The target is a (2Fe-2S) ferredoxin domain-containing protein from Archaeoglobi.

Target sequence: MRIGIKYCGGCNESYKREMIEEILKRELKNCQFFYSNNADLIVCISGCKKGCAAEKVSGNFVHFDEWVGEDKVLTKIKAKLSELLRS

Starting nanobody, numbered sequentially along the chain: QVQLQESGGGLVQAGGSLRLSCAASGRTFDLPLIGWYRQAPGKERELVATILVDIVEQYADSVRGRFTIARDNAKNTVYLQMNSLNPEDTAVYYCNAARLRLGRFRRYNYWGQGTQVTVSS

Structure prediction before any mutation:
């Protein structure tokens, strides 16, 4: 399973976006991470509420535009992954 | 190419416990989805438990709270801990692994040969 990490540079960062990537790389196993939108799941990480990292993304994705804490990051990714299992 | 070998099946009394193992060999990197299915005589094969990328677990309603799936990546092995067994759990248990391509798990499935679990009353 290929997981794409997508940042944007279009806003002043209100939180450390890399914390979300670090959580995912620590907790998700048996998958590969890329900085590409050529993936099975794309994780869009915007620095602020403009949400620029999710722009023009097609296919399976999740979007973060604020720091919500580790538990909520994992809850959101688990919800999307569970959706993919049902399809 | 992936080979799956189940072990740990057998005869156990109702209320007992059993741990199944599934050892994966071959091209075992990037097997994001792995788990257990079972087939009782005269029934269709049904999902028992699966784990996706180590964080998403699914269980059949009939086993929820009694069975636990766990994955040891260092050993390329997945386990099914079966507690509070009852005669309705009697079946052949199959290990399954899948590679994901565009969310289409079934097109790249690998199956083991199965292990018999028999629960006596």
């Amino acid at each position: 399973m290929r997981i794409g990490i997508k940042y944007c540079g279009g806003c002043n960062e209100s939180y450390k976006r890399e914390m979300i990537e670090e959580i995912l790389k620590r907790e998700l196993k048996n998958c590969q991470f890329f900085y590409s939108n050529n993936a099975d799941l794309i994780v869009c990480i915007s620095g602020c509420k403009k949400g620029c990292a999710a722009e023009k993304v097609s296919g399976n994705f999740v979007h973060f535009d604020e720091w919500v804490g580790e538990d909520k990051v994992l809850t959101k990714i688990k919800a999307k992954l569970s959706e993919l299992l049902r399809s | 190419q992936v080979q799956l070998q189940e072990s740990g099946g057998g005869l156990v009394q109702a209320g007992g416990s059993l741990r199944l193992s599934c050892a994966a060999s071959g091209r075992t990197f990037d097997l994001p989805l792995i788990g257990w299915y079972r087939q009782a005589p005269g029934k269709e094969r049904e999902l028992v438990a699966t784990i996706l990328v180590d964080i998403v677990e699914q269980y059949a309603d009939s086993v929820r709270g009694r069975f636990t799936i766990a994955r040891d990546n260092a050993k390329n092995t997945v386990y099914l801990q079966m507690n509070s067994l009852n005669p309705e759990d009697t079946a052949v248990y199959y290990c399954n692994a899948a590679r994901l391509r565009l969310g289409r798990f079934r097109r790249y499935n690998y199956w083991g040969q199965g292990t018999q679990v028999t629960v006596s009353s």

All structures and binding effects here are computed rather than measured, and could be mistaken.

Round 1. Bearing L52I and V53T in CDR2, the binder is predicted to bind much less strongly. Its Leu52 lies against target Leu81 and Leu85, whereas isoleucine reaches only Leu85. Thr53 keeps valine's contacts but brings a hydroxyl up to target Leu28 and Cys31. Either change could weaken the nonpolar fit, and the starting design remains the current lead.

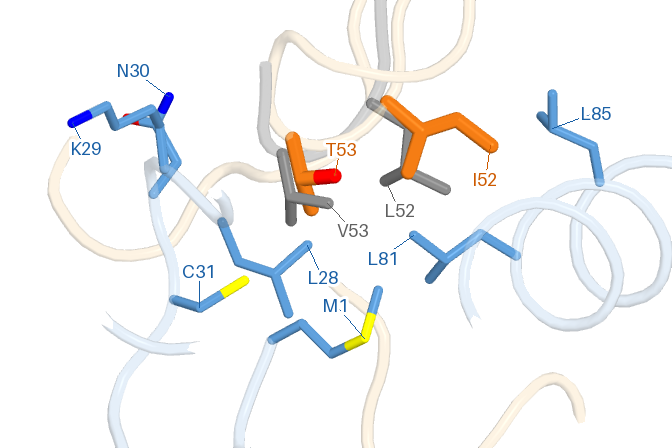
L52I and V53T near target Leu28, Cys31, Leu81 and Leu85, with old side chains gray, new ones orange and target residues blue. Here and below, any dashes link polar atoms that lie close in one sampled model; some don't hold up in repeat predictions, and the text doesn't count them.

Round 2. D30Y in CDR1 and V56D in CDR2 are evaluated together, and the prediction is strongly unfavorable. In the current lead, Asp30 hydrogen-bonds to the backbone of target Met1, and Val56 rests on target Lys78, Leu81 and Ser82. The variant cannot be placed reliably, so a cost for putting charge beside Leu81 is only a guess.

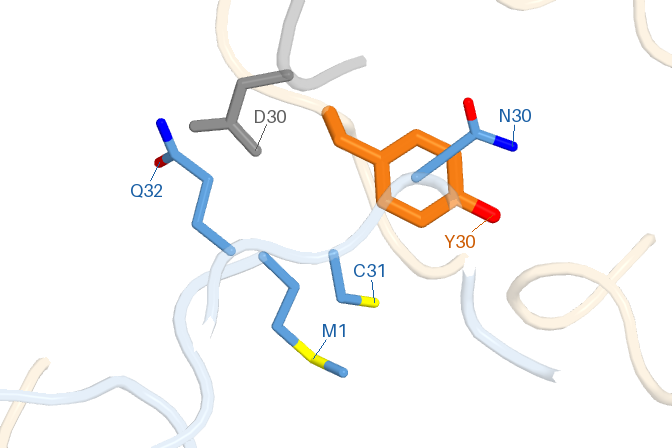
D30Y near target Met1, Asn30 and Cys31.

Round 3. After G103N in CDR3, the predicted affinity is higher. Glycine makes no lasting contact, while asparagine hydrogen-bonds to target Asn38, fits against Ala39 and Asp40, and bonds to Asp40 through its own backbone. A small neutral amide appears well matched to this polar loop. The variant becomes the current lead.

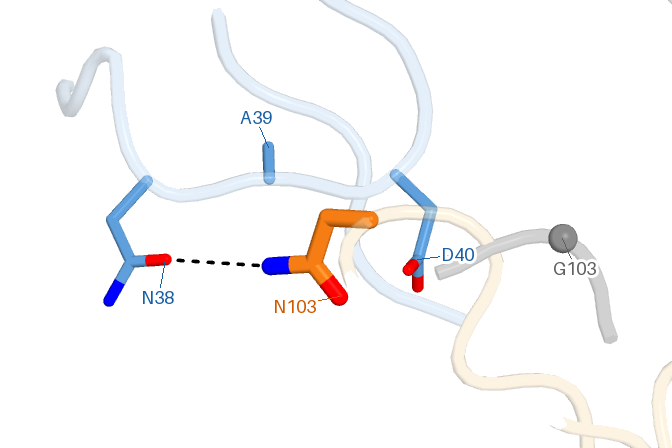
G103N beside target Asn38, Ala39 and Asp40, with the old binder overlaid on the new pose.

Round 4. With V56R and N103Y, the binder is expected to bind less strongly. Arg56 still touches target Lys78 and Leu81 and hydrogen-bonds to Ser82, though its charge may sit poorly near the lysine. Tyr103 lies against target Arg2 and Asp40, giving up Asn38 and Ala39. Neither mutation is kept.

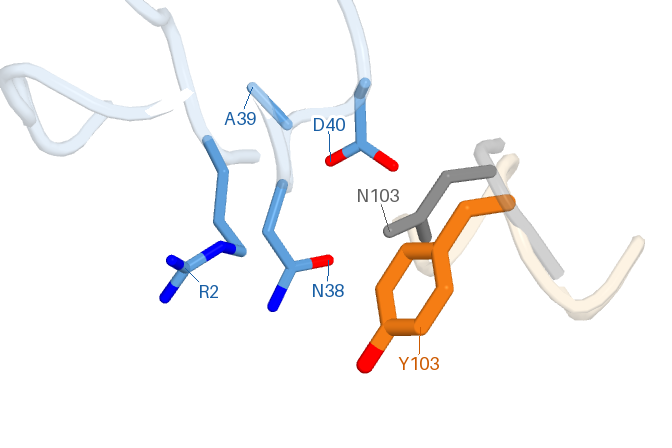
N103Y among target Arg2, Asn38, Ala39 and Asp40.

Round 5. For D54Q in CDR2 with L102R in CDR3, the computed effect on binding is unfavorable. Gln54 stays against target Lys29 but lacks aspartate's hydrogen bond to target Asn30. Leu102 contacts target Leu84 and Asp40, with a backbone hydrogen bond to the latter, while arginine only grazes Asp40 despite their opposite charges. Both losses may matter, and the pair is dropped.

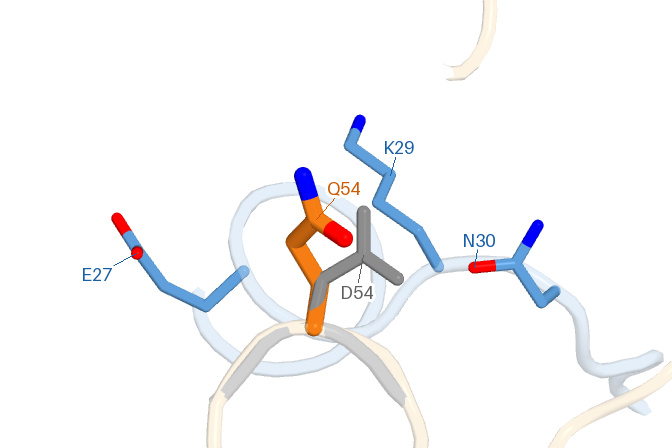
D54Q near target Glu27, Lys29 and Asn30.

Round 6. After V53I and D54E, the modelled affinity is much lower. Both larger residues reach more of the target, but the backbone hydrogen bond between binder position 53 and target Lys29 disappears. So do the bond from binder Asn103 to target Asp40 and the contact of binder Leu33 with target Leu85. The extra bulk may shift the whole binder, and the current lead stands.

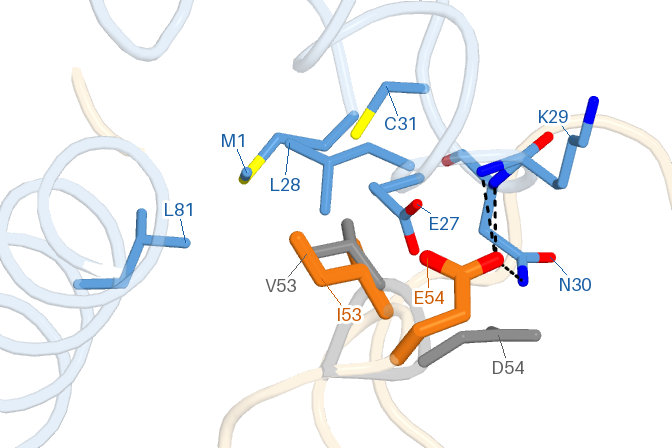
V53I and D54E near target Met1, Leu28, Lys29, Asn30 and Cys31.

Round 7. Bearing V56G and Q58R in CDR2, the binder is predicted to bind far less strongly. Glycine removes the side chain that meets target Lys78, Leu81 and Ser82, while arginine replaces a glutamine that only skims target Leu85. No dependable pose emerges to separate the effects, and neither is retained.

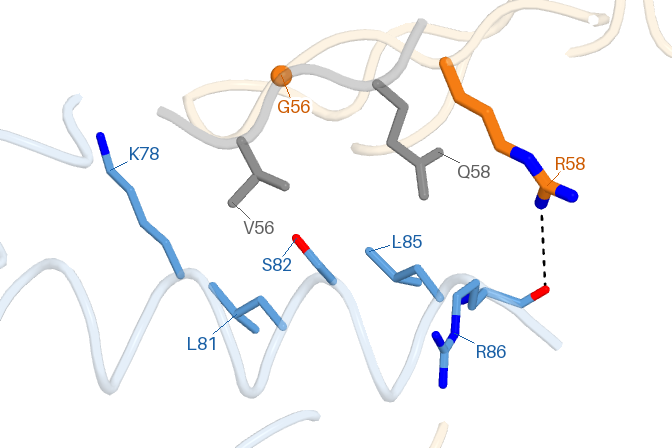
V56G and Q58R near target Lys78, Leu81, Ser82 and Leu85.

Round 8. D30N and D54E are assessed for binding, and the computed call is unfavorable. The binder's new asparagine still bonds to the backbone of target Met1, and Glu54 keeps aspartate's contacts with target Lys29 and Asn30. The contacts do not explain the decline, and both aspartates stay.

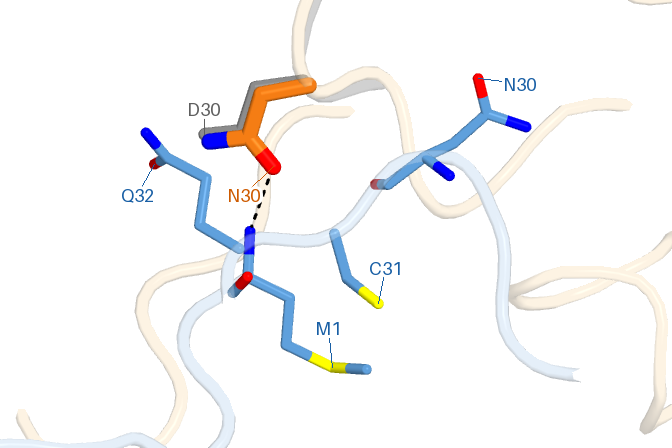
D30N near target Met1, Asn30 and Gln32.

Round 9. After L33R in CDR1 and I55V in CDR2, the expected affinity is much lower. Leu33 sits on target Leu85, which arginine hardly reaches. Val55 meets target Glu27, Leu28 and Lys78 just as isoleucine does. Lost hydrophobic contact at position 33 is a plausible cause, though the smaller valine may contribute. The current lead is unchanged.

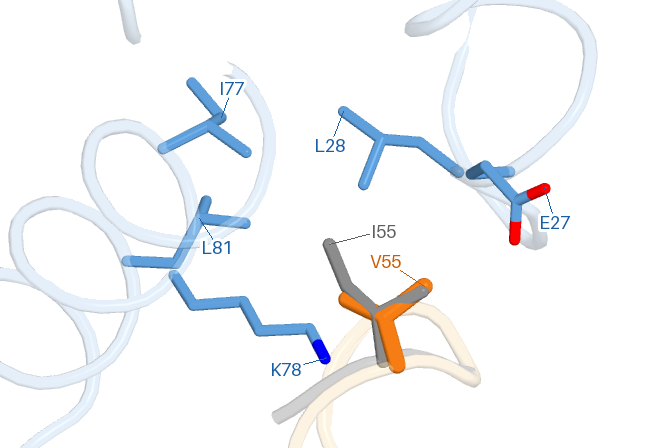
I55V among target Glu27, Leu28 and Lys78.

Round 10. Carrying I55D and L102K, the binder is predicted to bind much more weakly. Both put charge where the current lead has nonpolar side chains, Ile55 by target Glu27 and Leu28, and Leu102 by target Leu84. Burying charge is usually costly, but the pose is too uncertain to confirm that here. The pair is discarded.

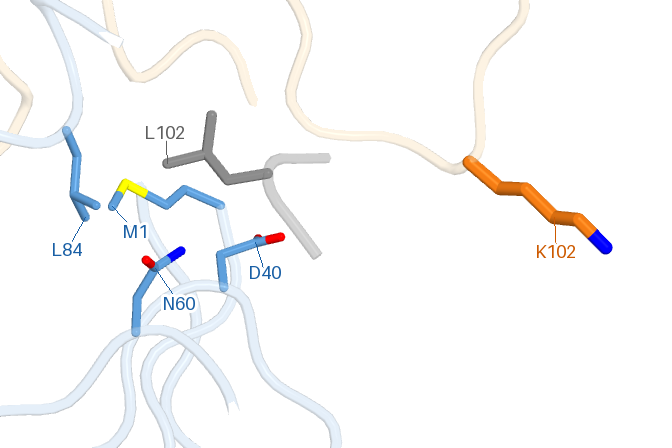
L102K near target Met1, Asp40 and Leu84, overlaid on the earlier design's pose.

Round 11. D54L with N103D receives an unfavorable binding prediction. Leu54 remains against target Lys29 but cannot hydrogen-bond to target Asn30. Asp103 gains a salt bridge to target Arg2, yet loses Asn38 and sits near the like charge of Asp40, which may offset the gain. Neither carries forward.

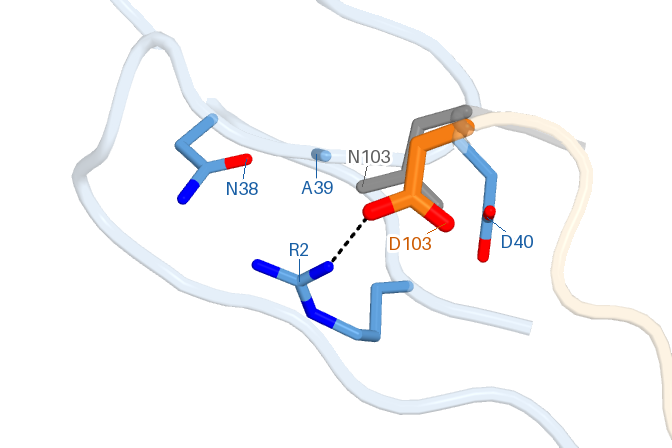
N103D among target Arg2, Asn38 and Asp40.

Round 12. After V56G alone, the computed affinity is far lower, so valine stays. Again there is no trustworthy pose, showing that this mutation is enough to account for round 7. Val56 probably matters by covering the target helix around Leu81, though glycine may also loosen CDR2.

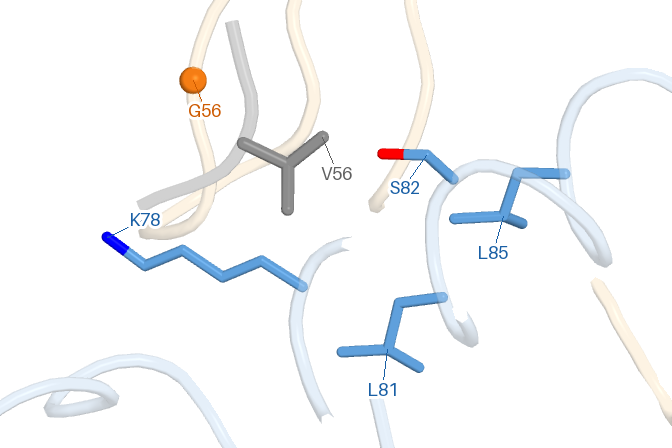
V56G near target Lys78, Leu81 and Ser82.

Round 13. Bearing R101Y and L102F in CDR3, the binder is predicted to bind more strongly. Position 101 has little contact with the target before or after. Phe102 preserves leucine's contacts with target Asp40 and Leu84, including the backbone hydrogen bond, and also reaches Met1. The broader ring may fill this nonpolar site better, although the two mutations are not tested apart. Both enter the current lead.

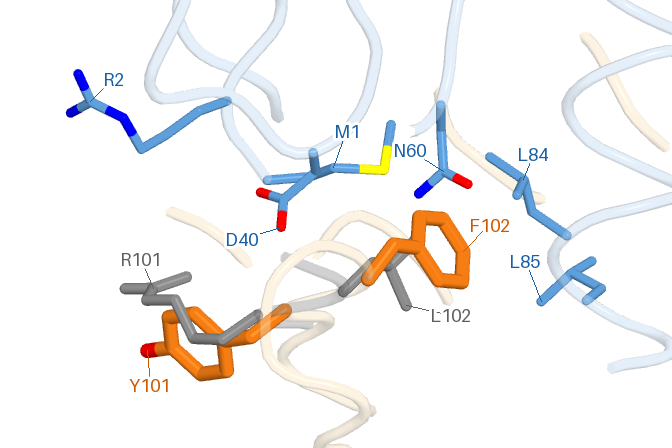
R101Y and L102F near target Met1, Asp40 and Leu84.

Round 14. L31R and P32E in CDR1 are evaluated together, and the prediction is strongly unfavorable. In the current lead, Leu31 just brushes target Asn30 and Pro32 rests on target Met1. The charged pair yields no reliable placement, perhaps because the methionine loses its nonpolar partner or the loop changes shape. Both are dropped.

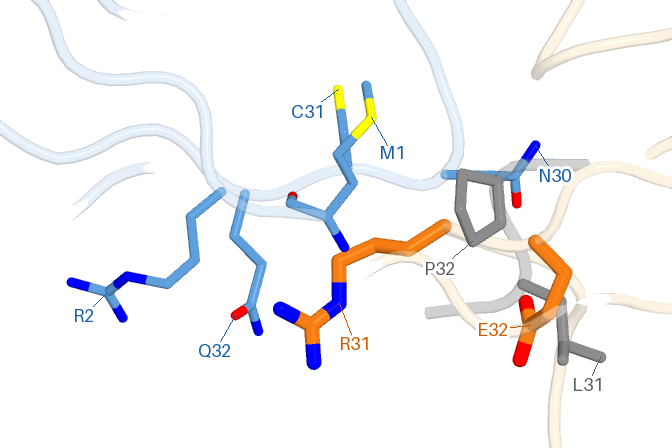
L31R and P32E near target Met1, Arg2 and Asn30, overlaid on the earlier design's pose.

Round 15. After P32L and N103W, the modelled affinity is much lower. Leucine lacks proline's backbone constraint beside target Met1, and tryptophan is far bulkier than the amide that bonds to target Asn38. Without a credible pose, neither can be singled out. The current lead holds.

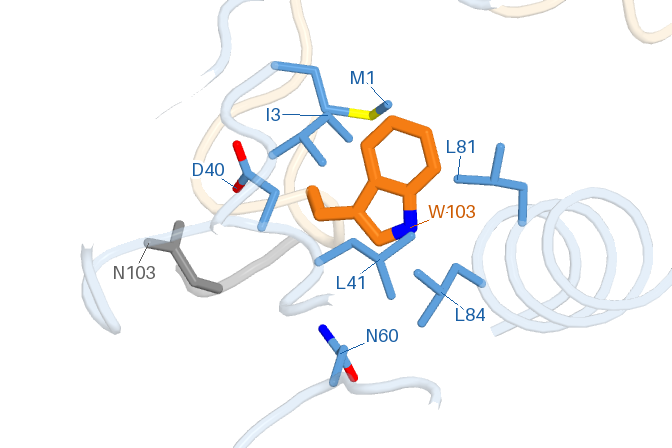
N103W near target Met1, Asp40 and Leu84, overlaid on the earlier design's pose.

Round 16. With D54S and Y101M, the binder is expected to bind less strongly. Ser54 retains the contacts with target Lys29 and Asn30, and Met101, like tyrosine, scarcely meets target Asp40. Binder Arg71 even gains a hydrogen bond to target Asn30. These contacts leave the result unexplained, and the pair is not kept.

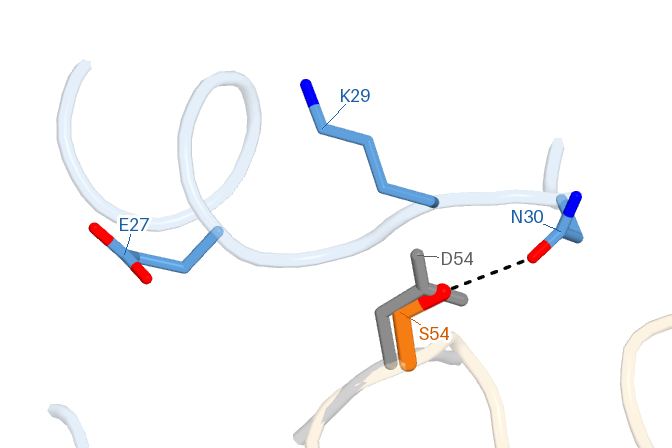
D54S near target Glu27, Lys29 and Asn30.

Round 17. For V53S with N103S, the computed effect on binding is unfavorable. Ser53 adds a hydrogen bond to the backbone of target Lys29 but loses Cys31, and binder Asp54 no longer bonds to target Asn30. Ser103 bonds to target Asp40 but misses Asn38 and Ala39. The new bonds apparently fail to compensate, so the current lead remains.

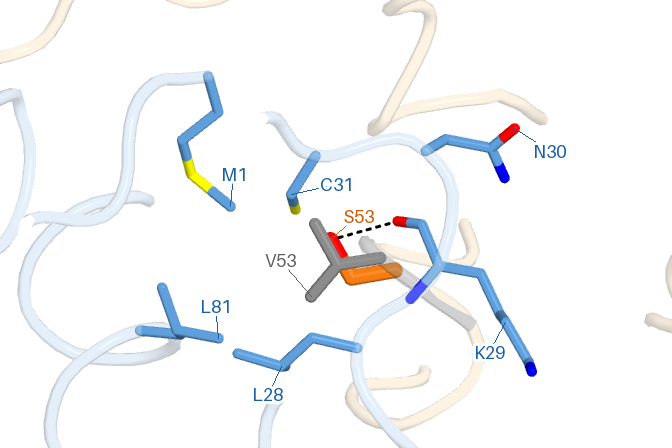
V53S near target Leu28, Lys29 and Cys31.

Round 18. After V53S alone, the predicted affinity is lower. Serine again trades target Cys31 for an extra bond to Lys29, while binder Asp54 loses its bond to target Asn30 and Arg71 loses contact with it too. Valine stays, probably because its size and nonpolar surface help seat the neighboring residues.

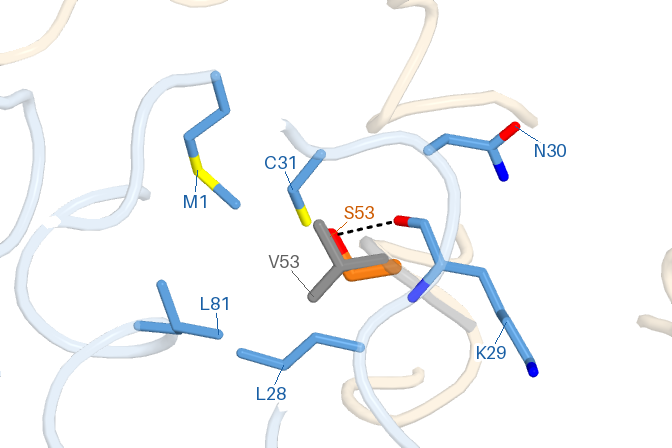
V53S alone among target Leu28, Lys29, Asn30 and Cys31.

Round 19. Bearing P32I, the binder is predicted to bind much less strongly, and proline is retained. Isoleucine keeps target Met1 and reaches target Asn30, but the Val53 backbone bond to target Lys29 and the Asp54 bond to target Asn30 both vanish. Proline's compact, rigid ring seems to let CDR2 settle beside it.

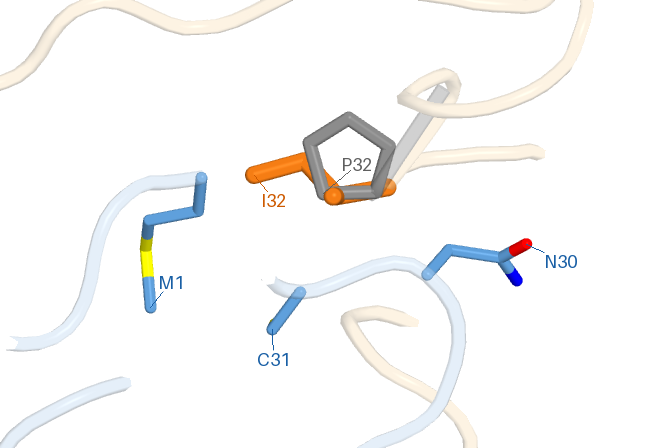
P32I near target Met1, Asn30 and Cys31.

The best design comes from round 13 and carries G103N, R101Y and L102F. It is predicted to bind far better than the start, with a confidently modelled interface.

Final sequence: QVQLQESGGGLVQAGGSLRLSCAASGRTFDLPLIGWYRQAPGKERELVATILVDIVEQYADSVRGRFTIARDNAKNTVYLQMNSLNPEDTAVYYCNAARLYFNRFRRYNYWGQGTQVTVSS

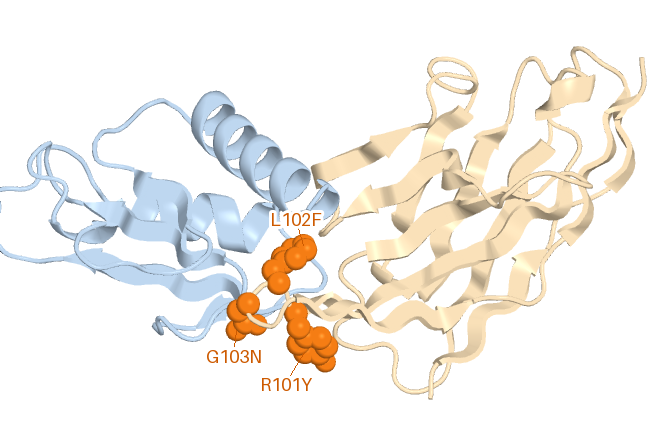
The final complex, with the target pale blue, the binder pale orange and side chains that differ from the start as orange spheres.

Against this target, the predictions favor close nonpolar packing bordered by hydrogen bonds. Binder Leu33, Leu52, Ile55 and Val56 cover the target surface around Leu28, Lys78, Leu81 and Leu85. Position 53 suits a valine that meets target Leu28 and Cys31 while its backbone pairs with Lys29. Binder Asp54 and framework Arg71 and Asn73 surround target Asn30, and binder Asp30 and Pro32 hold target Met1. In CDR3, the favored combination is Tyr101 with an aromatic ring at 102, between target Met1 and Leu84, and a small neutral amide at 103 facing target Asn38 and Asp40.

The predictions argue against glycine at 56, serine at 53 and replacing Pro32. Less certainly, because the evidence comes from paired mutations, they disfavor charge at the nonpolar positions, replacing Asp54, and bulk or acidity at 103. Added contacts tend not to pay when they disturb the existing bonds to target Lys29, Asn30 and Asp40.